Mutating a minibinder against a YbjN domain protein

The target is the YbjN domain-containing protein from Corynebacterium argentoratense.

Target sequence: MPTNSTNDSAHPDACTPVDAERIRAFTYKLGVTATLNGSTVAYAYPEATFGFSVLDIPQQPQQLVSEAVWSSAVPTQDAPLVLAACNEWNLHNITPALHFIEPGGDHAGYLALRMHRSAIVDAGLSDNQLGAFITTTIELGRRCCAWLETQLPNAINAADVKGQ

Starting minibinder: MRKEISGDEFLKRFQEKRKERGLPPLQIDPVDEAIIANGEPPKVKYLAEVFLGEDPENKEIIKEIFDE

Folding the sequences together gives this model.
């Protein structure tokens, strides 16, 4: 005899395709406003904005990709510290992958730190899997930013860099 | 000197400036574009330089926009 109730999960275990609408749906669970820009969703935090997109490269499995840039810029004279910090983080943390780049313009003379994470999603993700990816990406990325504050004492808020 | 515009306003002006120079619209990586668009206004210039500033023409356009 069947019971009158079943375990009714509003987040079924089925893996369904990932798209921007599904990613944006987590706004209300994260307590921050997400924006949708075309097929990409962004979650803004003071120390970094986290962008999420589904990437389709021919002959490769579909990927869910996250990128973020730390809000602080580091003077280029500290490049050895930045390299050491990136190596140290990546040695001990699978995600996010951390690297630096050299911006141009008024931020010439500074280095920027960029965080990256991806997962193969061509078989789809359940709601729980997608939620876990988004929340851990943001949590670990914010942890990386906080850690960078402890490693790079000369970093300054990029908004405070004066143009010439 | 104007230093604070929204990321969406920046992206709109950026493509307009490219069109004025006879250039096609730039195909920006969707994740990079979203990060710029949602950047806090004081950081939009930095994000633009990080993602778009390698190309000398784009660098000049970024400078024009923020020097207005």

The structures and binding outcomes described here are computer predictions, not laboratory measurements.

What happens when the binder's glutamate 40 is mutated to phenylalanine? Predicted binding stays about the same. The starting design, our first baseline, has no reliable placement on the target. In the variant, this loop residue rests against the target's Ala44, Tyr45 and Pro46, but the contact brings no clear advantage and the mutation is set aside.

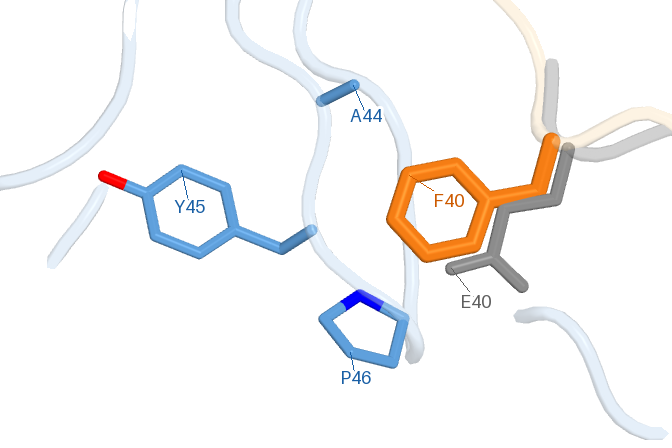
Glutamate 40 to phenylalanine near the target's Ala44, Tyr45 and Pro46, with the old side chain in gray, the new one in orange and target residues in blue. Each close-up shows one of several predicted models, with close polar atoms joined by dashes; the text goes by what most predictions agree on, which may be fewer bonds.

And glutamate 40 to aspartate? Again the calculation shows no real preference. Aspartate keeps the negative charge on a shorter side chain and makes no consistent contact with the target.

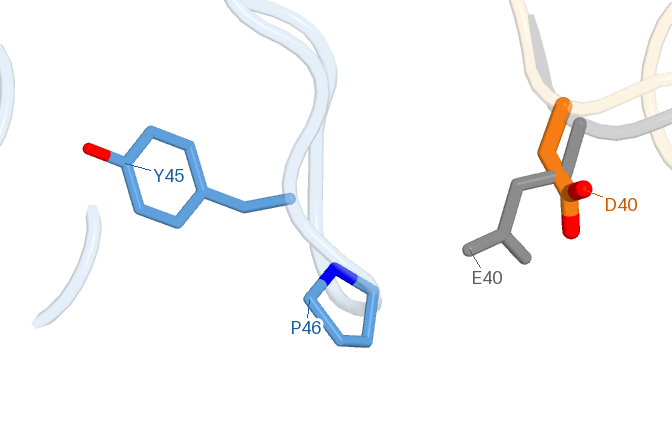
Glutamate 40 to aspartate, shown with the target's Tyr45 and Pro46.

How does valine 50 to phenylalanine fare, in the binder's third helix? It is disfavored by the calculation. The side chain stays hydrophobic and grows considerably, but neither design docks convincingly, so contacts cannot tell us why it loses ground.

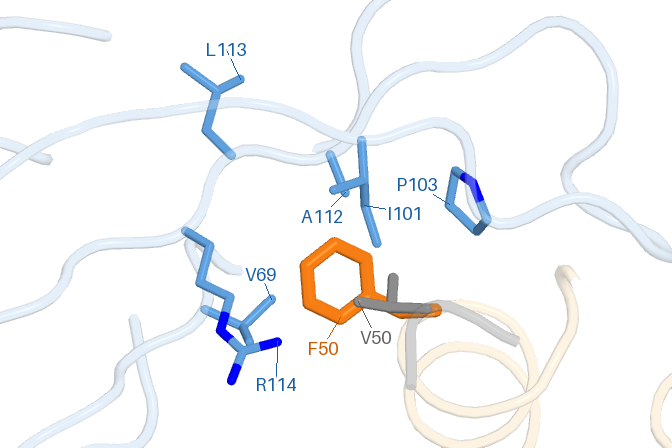
Valine 50 to phenylalanine among the target's Val69, Ile101, Pro103, Ala112 and Arg114.

What about aspartate 8 to glutamate, in the first helix? Predicted binding is essentially unchanged. The longer acidic side chain finds no lasting partner on the target, and the starting design remains the baseline.

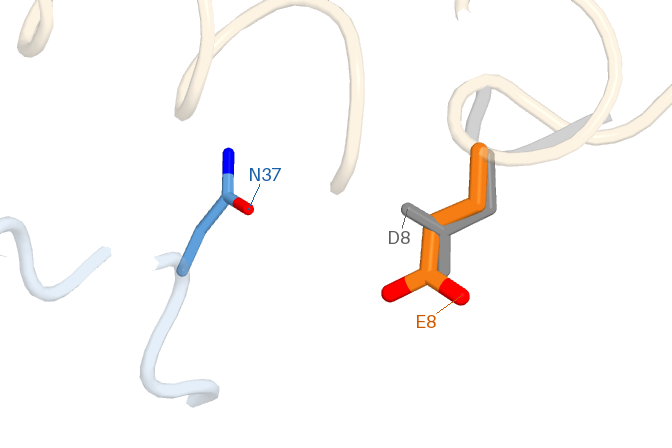
Aspartate 8 to glutamate, shown with the target's Asn37.

What does phenylalanine 51 to tyrosine do? This variant is expected to be a weaker binder. It adds a hydroxyl to a ring in the third helix, which could be costly if buried without a hydrogen-bond partner. With no trustworthy pose before or after, that is only a guess.

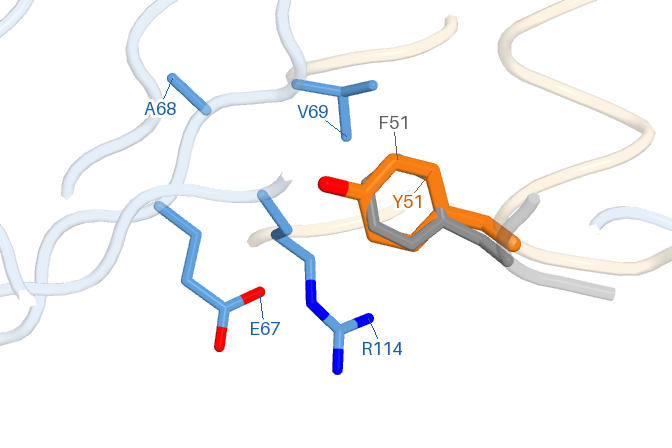
Phenylalanine 51 to tyrosine beside the target's Glu67, Ala68, Val69 and Arg114.

How about lysine 43 to leucine, also in the third helix? The modelled interface improves dramatically. Where the baseline had no dependable pose, Leu43 now nestles against Ala158 and Ala159 in a helix of the target. Alanines offer a small nonpolar surface and nothing to balance a lysine's charge, which probably explains why leucine suits the spot. This variant becomes the baseline.

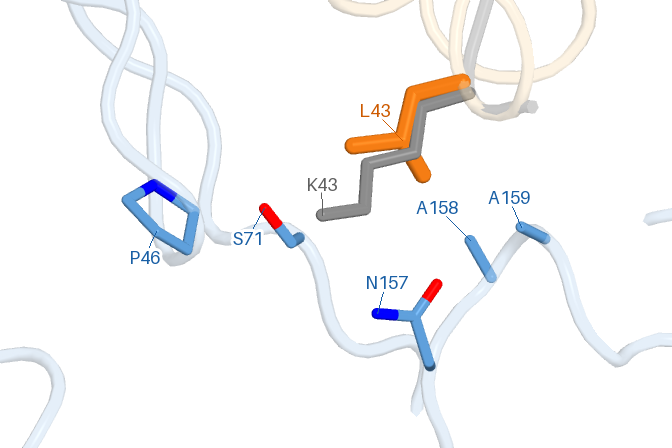
Lysine 43 to leucine near the target's Ser71, Asn157, Ala158 and Ala159.

With Leu43 in place, what comes of glutamate 40 to proline? It is predicted to strengthen binding. Glu40 has no regular contact with the target, and Pro40 only grazes the target's Thr49, so direct contact explains little. Proline restricts the backbone and may steady the loop between the second and third helices. Pro40 joins Leu43 in the baseline.

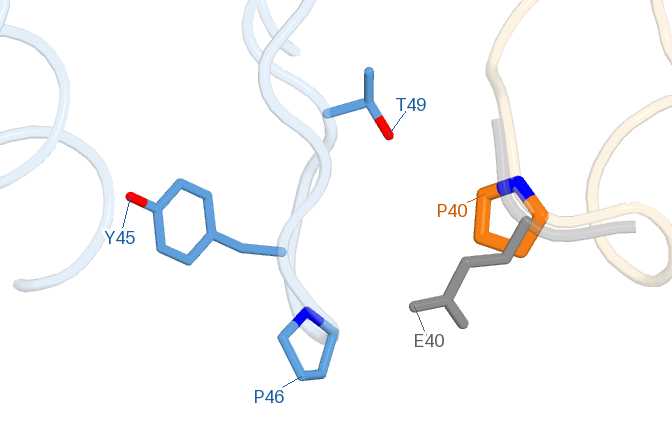
Glutamate 40 to proline beside the target's Tyr45, Pro46 and Thr49.

What follows from asparagine 38 to aspartate, in the second helix? The modelled interface deteriorates. Both side chains hydrogen-bond to the target's Thr35 and sit against Thr35 and Ala42, so the contacts alone do not separate them. A plausible cause is that a charged carboxylate pays more than a neutral amide to give up its water against these uncharged strand residues.

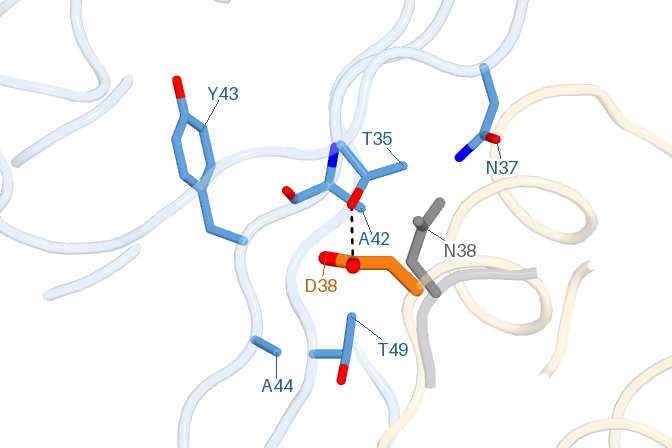
Asparagine 38 to aspartate near the target's Thr35, Asn37, Ala42 and Ala44.

Where does proline 40 to glutamine lead? The calculation disfavors it. Gln40 replaces the light touch on the target's Thr49 with a hydrogen bond to the backbone of the target's Tyr45, and the binder's Glu49 gains a backbone hydrogen bond with the target's Gly104. However, the binder's Ile35 comes away from the target's Thr49 and Gly51. The result fits the idea that loop shape matters more here than side-chain contacts do.

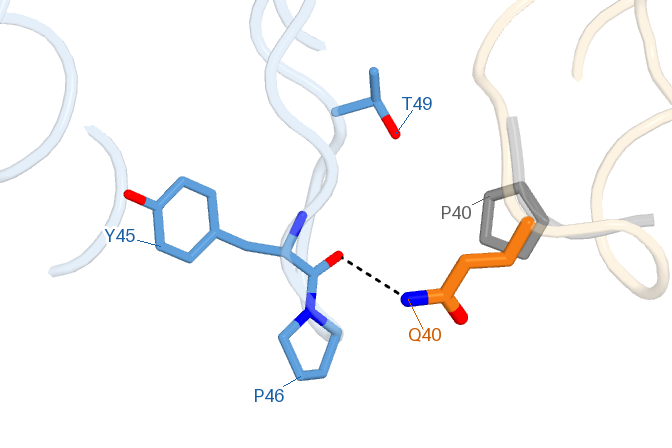
Proline 40 to glutamine, shown with the target's Tyr45, Pro46 and Thr49.

What is the effect of tyrosine 46 to alanine, in the third helix? The variant is expected to be a far weaker binder. In the baseline, Tyr46 lies against the target's Ala73, His107, Ala112 and Ala158, linking loop, strand and helix. With alanine, the binder no longer has a credible placement. The large ring appears to be an anchor that a methyl group cannot replace.

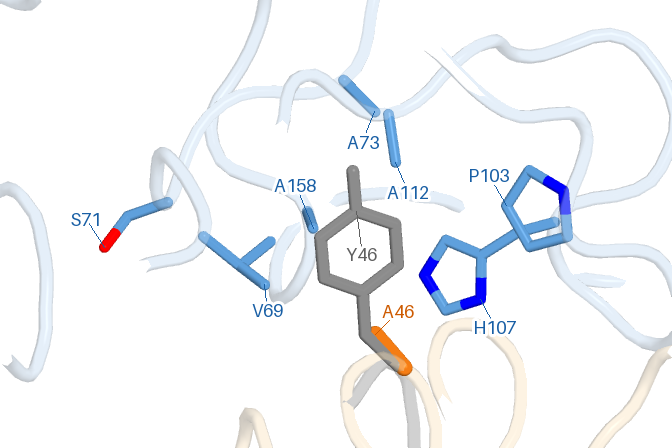
Tyrosine 46 to alanine, with the variant laid onto the earlier design's pose among the target's Ala73, His107, Ala112 and Ala158.

How does the binder respond to glutamate 33 to proline, in the second helix? Predicted binding weakens. Either residue only brushes the target's Asn37, but the surroundings shift. The binder's Asp32 loses its salt bridge with the target's Arg114, and the binder's Asp29 ends up near the similarly negative Glu67 of the target. The binder's Val31 and Val50 gain contacts with the target's Thr40 and Arg114, respectively, evidently without making up the loss. Proline may be distorting the helix that positions Asp32.

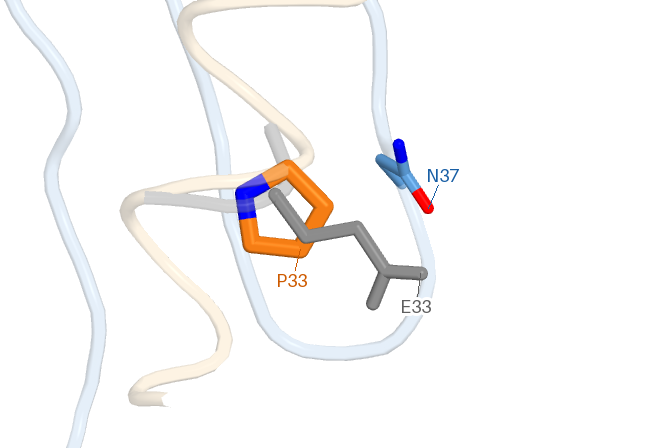
Glutamate 33 to proline next to the target's Asn37.

Next door, what about alanine 34 to tyrosine? It is strongly disfavored by the calculation. Ala34 lightly touches the target's Asn37, Thr40 and Ala42, whereas the tyrosine variant has no reliable pose. The helix seems to pass too close to the target's strands here to accommodate a ring.

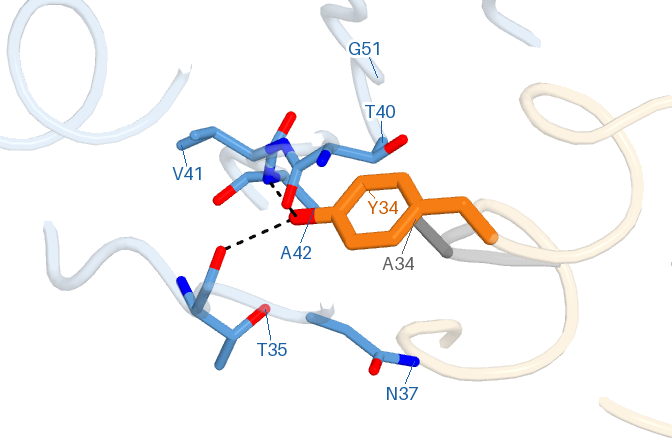
Alanine 34 to tyrosine near the target's Asn37, Thr40 and Ala42.

What does lysine 59 to valine bring, in the fourth helix? The modelled interface improves. The residue itself stays at the margin, trading a faint contact with the target's Gly104 for one with Gly105. Elsewhere, the binder's Glu49 gains a backbone hydrogen bond with Gly104 and settles against the target's Asp106, while the binder's Val50 meets the target's Ala112. The binder's Ile35 loses contact with the target's Gly51.

The benefit is probably indirect, with a shorter, uncharged side chain letting the third helix seat better against this target loop. Val59 is carried into the baseline alongside Pro40 and Leu43.

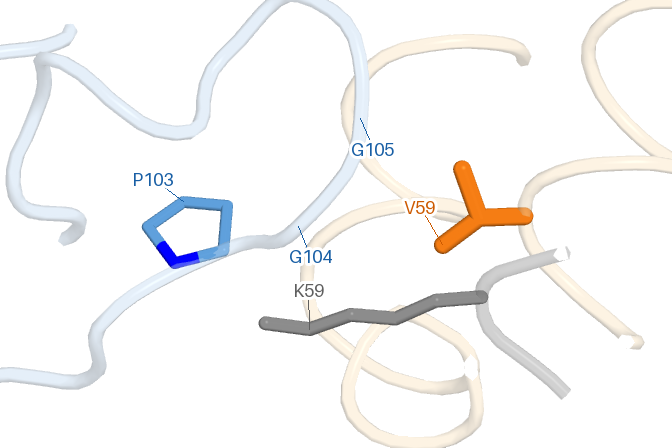
Lysine 59 to valine beside the target's Pro103, Gly104 and Gly105.

How does asparagine 38 to aspartate play out on this baseline? It is predicted to weaken binding severely. Asn38 still hydrogen-bonds to the target's Thr35 and rests on Thr35 and Ala42, but this time the aspartate variant fails to dock convincingly. Both comparisons point to a preference for the neutral amide, although the contacts do not explain why the penalty is larger now.

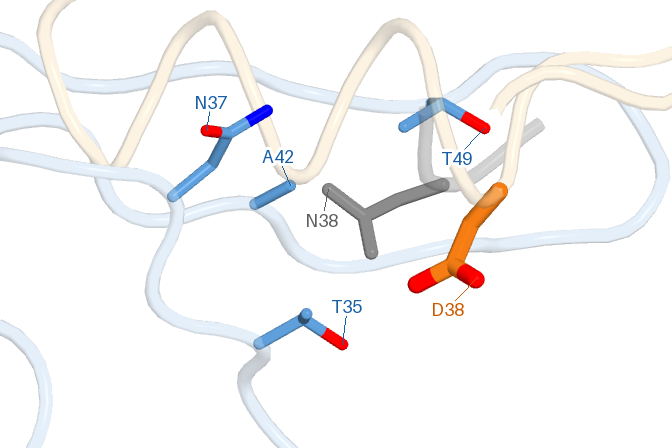
Asparagine 38 to aspartate, with the variant laid onto the earlier design's pose near the target's Thr35, Asn37, Ala42 and Thr49.

And alanine 34 to serine? The modelled interface deteriorates sharply. Ala34 now sits against the target's Thr40, and the serine variant has no dependable pose. Serine is scarcely larger, so bulk alone is an unlikely cause, but it is more polar and less inclined to form a helix. Together with the tyrosine result, this suggests that the position needs to be both small and nonpolar.

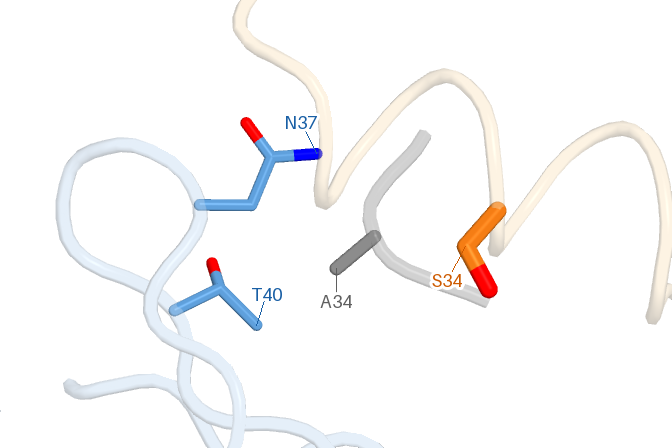
Alanine 34 to serine, with the variant laid onto the earlier design's pose beside the target's Asn37 and Thr40.

What happens with lysine 45 to glutamate, in the third helix? A weaker binder is expected. Lys45 lies along the target's Asp106 and forms a salt bridge with it, while Glu45 puts a negative charge next to that same aspartate. The binder's Val50 also shifts from the target's Ala112 to Val69. Turning an attraction into a repulsion is the likeliest cause.

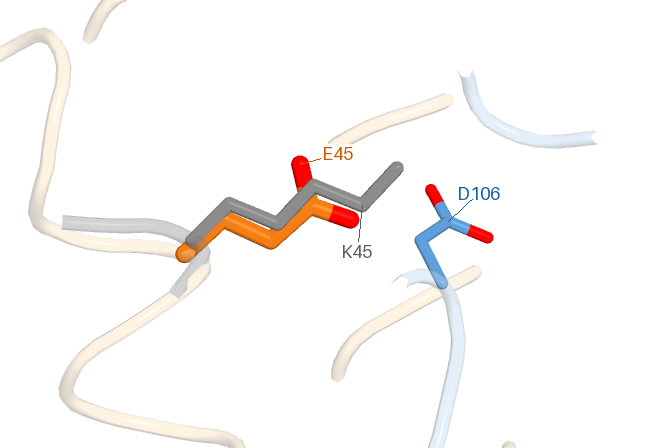
Lysine 45 to glutamate next to the target's Asp106.

What about proline 42 to glutamate, early in the third helix? The calculation rates the two about equally. Pro42 just reaches the target's Ala159, and Glu42 makes fuller contact with it, to no clear benefit. The baseline keeps its proline.

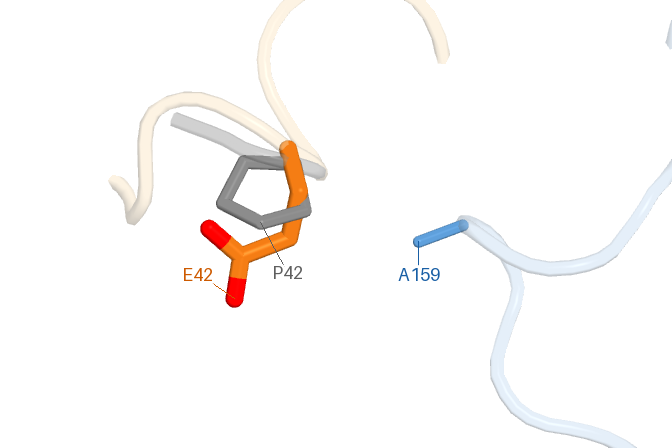
Proline 42 to glutamate beside the target's Ala159.

The best design overall combines lysine 43 to leucine, glutamate 40 to proline and lysine 59 to valine. It is predicted to bind far better than the starting design, and its interface is modelled with confidence.

Final minibinder: MRKEISGDEFLKRFQEKRKERGLPPLQIDPVDEAIIANGPPPLVKYLAEVFLGEDPENVEIIKEIFDE

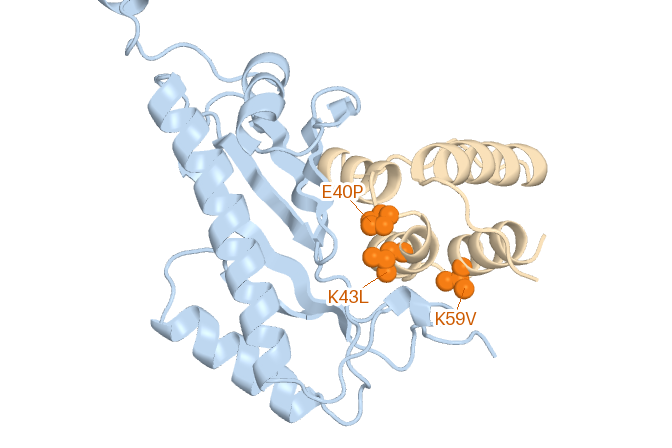
The whole final complex, with the target in pale blue, the binder in pale orange and the side chains that differ from the start as orange spheres.

So what does this target want? The predictions favor an interface carried by the binder's second and third helices. On the third, they favor a hydrophobic residue such as Leu43 against the target's Ser71, Ala158 and Ala159, a large ring such as Tyr46 among Ala73, His107, Ala112 and Ala158, and a positive charge at position 45 facing Asp106. The binder's Leu47, Val50 and Phe51 extend the nonpolar face over the target's Val69, Ile101, Pro103, Ala112 and Arg114. The binder's Glu49 hydrogen-bonds to the target loop running from Gly104 to His107, despite lying near the negative Asp106.

On the second helix, the predictions favor a small nonpolar Ala34 against the target's Thr40 and a neutral Asn38 hydrogen-bonded to Thr35. The modelled pose also has the binder's Asp32 paired with the target's Arg114, and the binder's Val31 and Ile35 against the target's Glu67, though none of these was mutated. At the edges, proline is favored at binder position 40 and valine over lysine at 59.

The calculations argue against lysine at binder position 43, negative charge at 38 or 45, tyrosine or serine at 34, proline at 33 and trimming Tyr46 to alanine. Phenylalanine at 50 and tyrosine at 51 are also disfavored, though both were tried only before the binder had a reliable pose.